A binder aimed at this site on a bacterial Knr4/Smi1-like domain-containing protein faced a mixed chemical problem. Much of the surface consisted of loops, with hydrophobic side chains lying among acidic ones and exposed backbone. Covering a hydrophobic group is usually favorable, but burying a polar one costs energy unless the binder replaces the hydrogen bonds that water supplied.

The target sequence was: MSIVERIKKIEELDTNLKGGASEEQIIRAEKRLELKFPEEYKDYVKEFGAISFLGNEWTGLNVDGYLNVVNMTEEERALNEFFPKKYFVIENIGVDRMLVISDEKGKIYTIQYDKKELICNSLSEYLDICLEEN

The binder was a nanobody, starting from: QVQLQESGGGLVQPGGSLRLSCAASGFPINFYSMSWVRQAPGEGREWVSSIYGKLNATWYADSVKGRFTIARDNVKNTLYLLMDSLKSDDTAVYYCAKRRHNGRPDDADYWGQGTQVTVSS

A model of the two together, with the target as the first chain:
Amino acid sequence: MSIVERIKKIEELDTNLKGGASEEQIIRAEKRLELKFPEEYKDYVKEFGAISFLGNEWTGLNVDGYLNVVNMTEEERALNEFFPKKYFVIENIGVDRMLVISDEKGKIYTIQYDKKELICNSLSEYLDICLEEN
Amino acid sequence: QVQLQESGGGLVQPGGSLRLSCAASGFPINFYSMSWVRQAPGEGREWVSSIYGKLNATWYADSVKGRFTIARDNVKNTLYLLMDSLKSDDTAVYYCAKRRHNGRPDDADYWGQGTQVTVSS
Repeated sequence: MSIVERIKKIEELDTNLKGGASEEQIIRAEKRLELKFPEEYKDYVKEFGAISFLGNEWTGLNVDGYLNVVNMTEEERALNEFFPKKYFVIENIGVDRMLVISDEKGKIYTIQYDKKELICNSLSEYLDICLEEN
Repeated sequence: QVQLQESGGGLVQPGGSLRLSCAASGFPINFYSMSWVRQAPGEGREWVSSIYGKLNATWYADSVKGRFTIARDNVKNTLYLLMDSLKSDDTAVYYCAKRRHNGRPDDADYWGQGTQVTVSS
């Protein structure tokens, strides 16, 4: 089942009012961040833009301000000298600088100051964690 | 509706221990970042500790690290703060807090009524 189809089944899903991101918005974001988004992240932002559910707020595109992935990632790169190149923010946990970030292959990590730890291997697996589907 | 009720505060001597409880209803505590925040008389609120069950993560302010332990019981839907080696500087009203959205760093959206901890000889 695709990540898009799984997200559609979330009963308490809030989606971006402006809808999904265009291919052009994705290309501009990749150029601005100097990275390539994993396929699952592109699929997600194309369909939804950005989502929130069960306490989670994922970054996205076609959204203004805090949840825009370019804004969030550029801000965190500036604030943390240890923020790794070719990574982008999926979610800000909101406690003591902890972020959930992704590399270009879609592997998902937490980062807090200079400590980075792998937590799962895809956005779909991160969704499992967010839904507590262990 | 979200409700948070703190208990377990009291008067204790320096070096003593207390366990605070926060009974939560209206939501499962393991889905959200849950926090303890304290406020001394005439001062602003000070973050003390947080727990986020989805990532099995805990955090502590430097002022309490090594002395306090945050914990939860998902069956009772209850958050705890185990306080050891209490000091007069720990005197405050302690609040349990729930974020509406975990990724909003600025404010907790739901608070309990608080429980008073007083550390004095």

Structures and effects alike came from computation, not from experiment. Each variant was built on the best design so far, called the template, and compared with it. Residues are numbered sequentially along each chain, not by an antibody scheme.

Binding after S33->I, in the binder's CDR1, was predicted to be far better than that of the starting design. Serine had only grazed the target's V95, whereas isoleucine rested against both I93 and V95. A branched hydrocarbon suits such neighbors, and burying them probably outweighed the loss of contact between binder P105 and target Y66. This variant became the template.

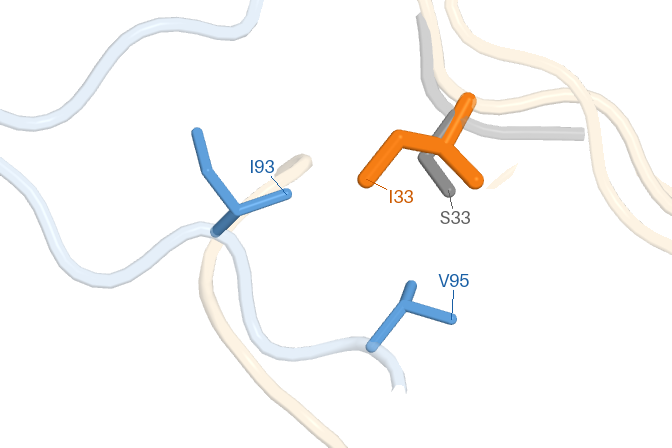
The S33->I edit beside target I93 and V95, with the old side chain in gray, the new one in orange and target residues in blue. Here and below, any dashes link polar atoms that lie close in one sampled model; a bond that most other predictions lack is treated as absent in the text.

The A108->Y edit in CDR3 greatly boosted predicted affinity. Neither alanine nor tyrosine made a lasting contact with the target, so the contacts did not explain the gain. The ring may have helped support the shape of CDR3, though that was only a guess. Y108 joined I33 in the template.

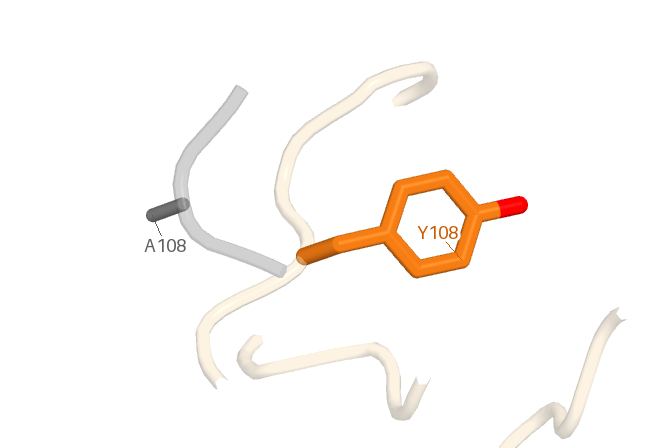
The A108->Y edit, with no target residue close enough to be drawn.

In the modelled complex, combining K54->R in CDR2 with R99->Q and N102->H in CDR3 was a strongly affinity-reducing change. The binder's K54 had hydrogen-bonded to target N56 and to the backbone of L54 and C130. Arginine traded that network for a bond to the backbone of target I129. Q99 gave up the bond that R99 had made to the target's G94 backbone, and H102 kept its main-chain link to target G55 but lost the side-chain one. The loss of well-placed donors was a likely cause, although no single edit could be blamed. The template stayed as it was.

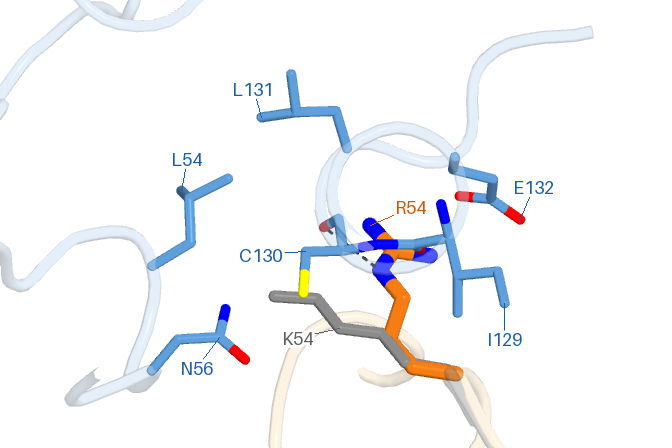
The K54->R edit among target L54, N56, I129, C130 and E132.

By the calculations, K54->R and N102->H together with D109->E appeared to compromise binding. Binder R54 lay against target I129, C130 and E132 without any of lysine's hydrogen bonds, and H102 again lacked the side-chain bond to target G55. Position 109, in CDR3, had no stable contact before or after. Since R99 was intact here, its replacement was not needed for a decline. These edits were set aside.

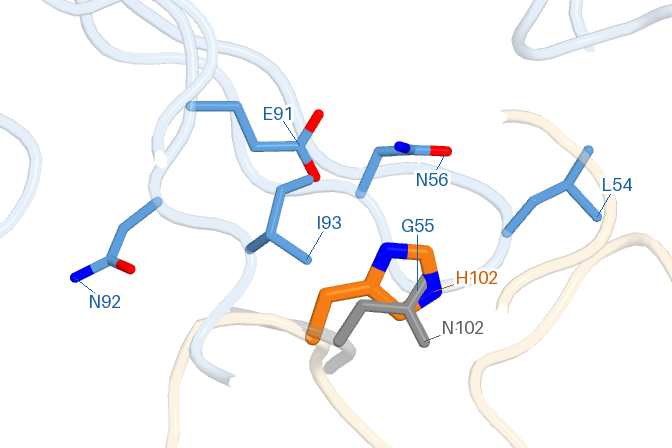
The N102->H edit near target G55, N56, E91, N92 and I93.

Predicted binding after H101->K in CDR3 was far worse than that of the template. Histidine had sat against the target's E57, while lysine formed a salt bridge with target D14 instead. Meanwhile, binder K54 lost its bond to the backbone of target L54, and binder N102 loosened its hold on target G55. The new charge pair apparently did not repay the disturbance, and H101 was kept.

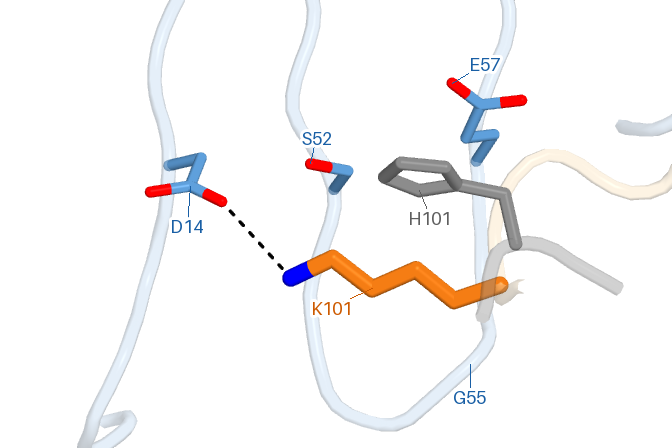
The H101->K edit with target D14, S52, G55 and E57.

The L55->I edit in CDR2 lowered computed affinity. Leucine and isoleucine both touched the target's I93, so the contacts offered no clear reason. Isoleucine branches closer to the backbone, which may have suited this spot less well despite its equal size. The template retained leucine.

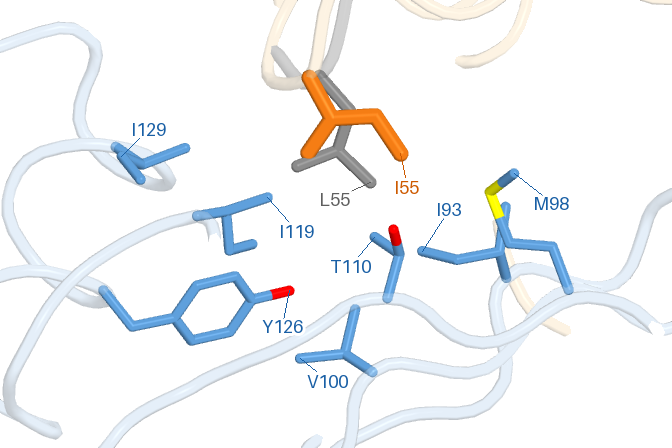
The L55->I edit with nearby target residues, including I93, M98, V100 and I129.

For the modelled complex, the variant carrying N30->K, L55->V and R104->N, one edit in each CDR, brought a large reduction in affinity. Binder K30 still touched target E132 but lacked asparagine's hydrogen bond to it, and V55 met target M98 in place of I93. N104 gave up arginine's salt bridge to target E57 and its contact with Y66. The unedited binder K54 also changed partners, leaving the target's L54 and C130 backbone for E91 and Y126. With so much shifting, the cost could not be assigned to one edit, and none was carried forward.

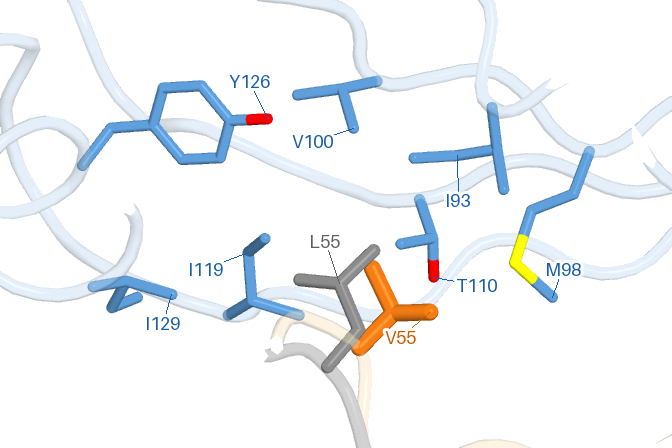
The L55->V edit with target residues including I93, M98, Y126 and I129.

According to the predictions, F31->G in CDR1 appeared to compromise binding severely. The phenyl ring had lain against target L131 and E132, whereas glycine only brushed target L54. Binder N102 also lost its close fit against target G55. Removing the side chain probably left surface uncovered and made the loop more flexible, so that ordering it cost more. The template was unchanged.

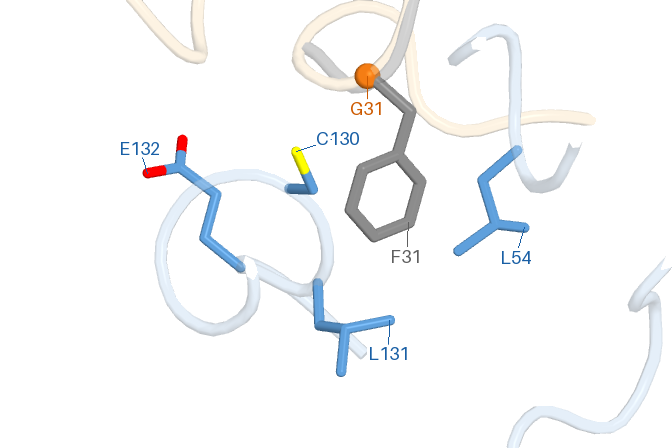
The F31->G edit beside target L54, C130, L131 and E132.

Binding after F31->G, N102->H and R104->S together was computed to be much weaker than the template's. Binder H102 gained a hydrogen bond to target E91 and contact with N56 and I93. However, G31 again hardly reached the target, S104 made only glancing contact with target E57 and Y66, and binder Y52 came away from target N56 and I93. Glycine alone had already been very costly, so this variant said little about the other two edits. It was dropped.

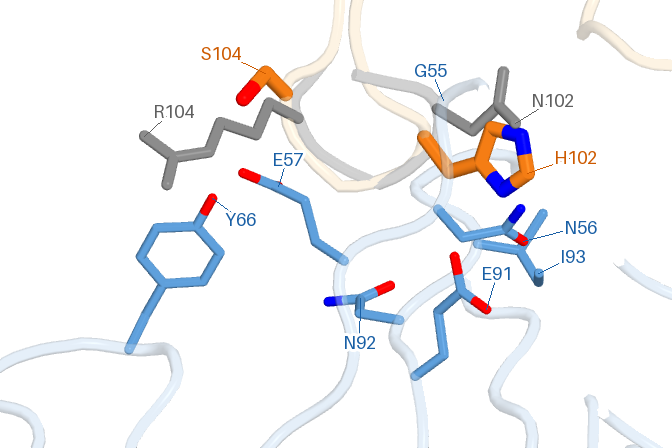
The N102->H and R104->S edits with target G55, N56, E57, Y66, E91 and I93.

The G103->R edit in CDR3 sharply reduced predicted affinity. Glycine's backbone had hydrogen-bonded to target Y66, and arginine instead leaned on Y66 and N92. On either side, the binder's N102 side chain moved from target G55 toward E91 and I93, and R104 sat less snugly against target E57. A long, charged side chain that made no hydrogen bond of its own may have been hard to accommodate here. Glycine stayed.

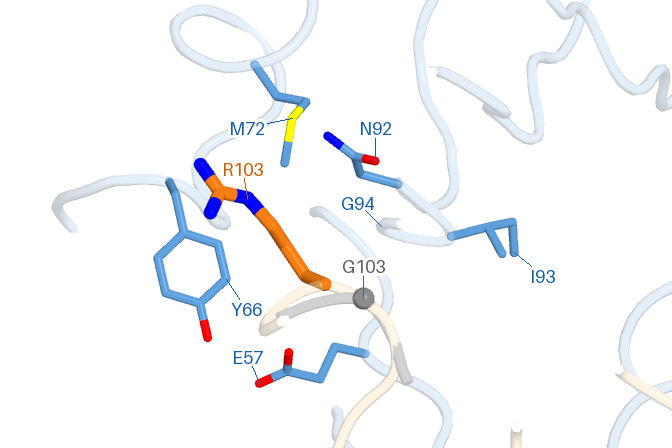
The G103->R edit among target E57, Y66, N92 and I93.

In the computed ranking, S50->Y and K54->W in CDR2 with R100->L in CDR3 amounted to a strongly affinity-reducing change. The variant could not be placed reliably on the target, so its new contacts were unknown. In the template, S50 and R100 had only skimmed target V95 and G55, respectively, while K54 had held its polar network. Tryptophan cannot mimic lysine's ammonium group, which was one plausible cause among several. The edits were discarded.

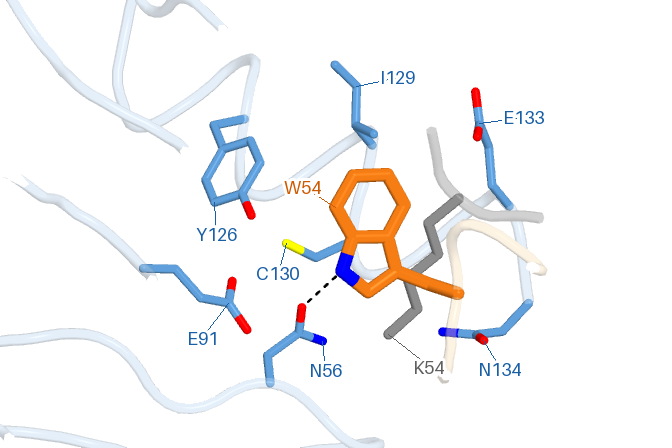
The K54->W edit with target residues including N56, E91, Y126, I129 and C130.

By the calculations, R104->H in CDR3 appeared to be neutral. Histidine gave up the salt bridge with target E57 but hydrogen-bonded to E57 and Y66, and it stayed against the Y66 ring. The binder's N102 side chain again moved from target G55 to E91 and I93, and binder G103 gained a main-chain bond with target N92. The salt bridge therefore seemed replaceable. With no gain, the template kept arginine.

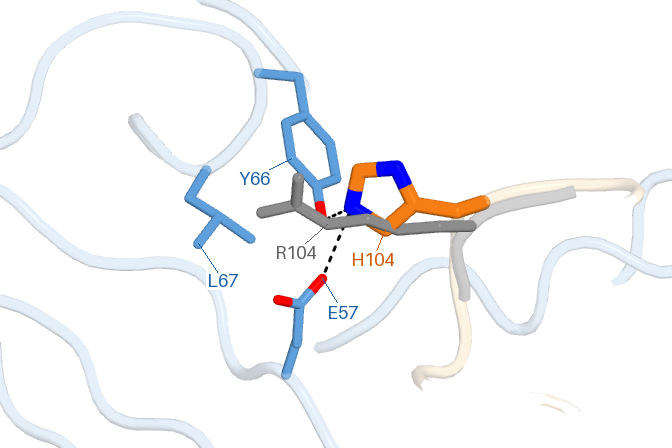
The R104->H edit beside target E57, Y66 and L67.

Predicted binding after N30->D and F31->K in CDR1, with G53->R in CDR2, was far worse than that of the template. Binder K31 and R53 both bonded to the backbone of target E132, and R53 also formed a salt bridge with it. Yet D30 lost the bond that asparagine had donated to that glutamate, binder Y52 lost its bond to target N56, and binder K54 again left the backbone of target L54 and C130. The added interactions seemed to be worth less than those displaced, and the template stood.

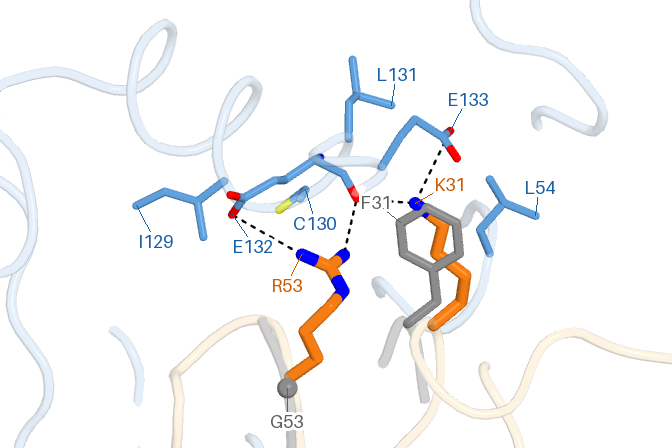
The F31->K and G53->R edits near target L54, C130, L131, E132 and E133.

The G103->T edit left predicted affinity about the same. In place of glycine's backbone bond to target Y66, threonine touched that residue and hydrogen-bonded to target E57 and the backbone of N92. The binder's N102 and R104 changed contacts just as they had with G103->R, so those shifts alone could not explain the earlier drop. Threonine was probably tolerated because it was compact and found polar partners. It was not adopted.

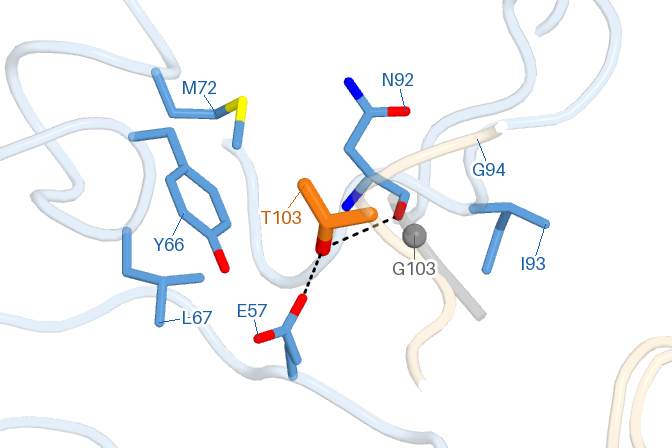
The G103->T edit among target E57, Y66, N92 and I93.

In the modelled complex, P28->S and F31->T in CDR1, with R104->E in CDR3, made an affinity-enhancing change. Binder T31 exchanged the ring's contacts for a fit against target L54 and a hydrogen bond to E132, which glycine had not provided. S28 lightly touched target E132, where proline had made no lasting contact. E104 lost the salt bridge to target E57 and only grazed Y66. Nearby, binder H101 gained contact with target G55, the N102 side chain switched from target G55 to E91, and G103 lost its bond to target Y66. Threonine's new bond may have helped, but no variant isolated it, and all three edits were carried forward.

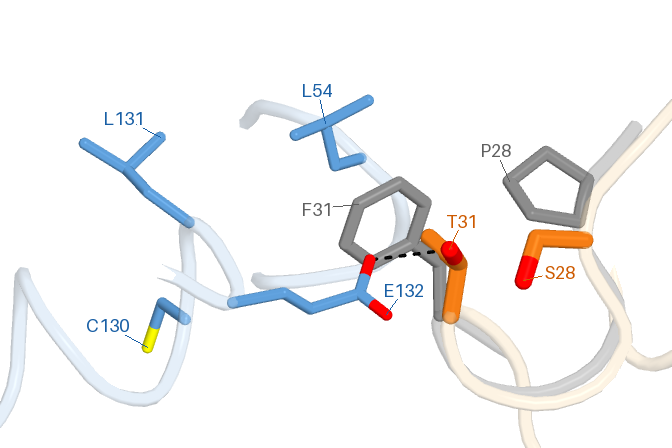
The F31->T and P28->S edits with target L54, C130, L131 and E132.

That variant was the best overall. It carried P28->S, F31->T, S33->I, R104->E and A108->Y, had a confidently modelled interface, and was predicted to bind far better than the start.

Its sequence was: QVQLQESGGGLVQPGGSLRLSCAASGFSINTYIMSWVRQAPGEGREWVSSIYGKLNATWYADSVKGRFTIARDNVKNTLYLLMDSLKSDDTAVYYCAKRRHNGEPDDYDYWGQGTQVTVSS

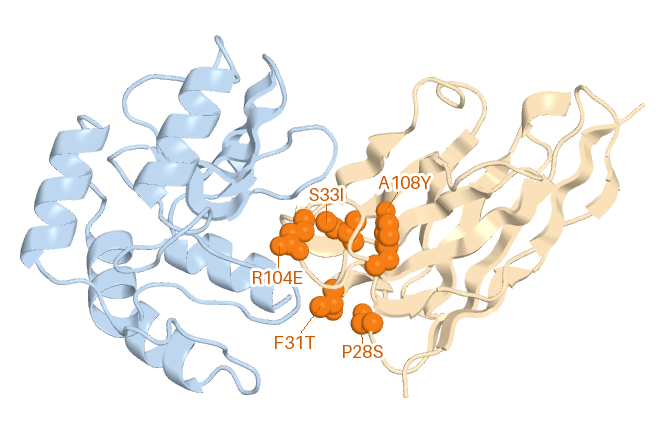
The whole final complex, with the target in pale blue, the binder in pale orange and the side chains that differ from the start as orange spheres.

The predictions favored a binder that covered the target's I93, V95 and M98 with hydrophobic side chains: isoleucine at 33, leucine rather than isoleucine at 55, and the rings of Y52 and W59. Around that patch, they favored closely fitted hydrogen bonds. Binder K54 reached target N56 and the backbone of L54 and C130, R99 reached the G94 backbone, H101 met E57, and N30 and T31 met E132. The main chain of binder N102 and G103 paired with the target's own. Position 103 suited glycine or threonine, position 104 did not need a positive charge, and tyrosine was strongly preferred to alanine at 108 despite making no lasting contact.

The predictions disfavored glycine at binder position 31, lysine at 101, arginine at 103, and every combination that replaced K54 or drew it away from its backbone partners. Despite the acidic residues at this site, every variant that introduced a lysine or arginine was predicted to bind worse. What the models favored was a covered hydrophobic patch with the hydrogen bonds around it kept satisfied.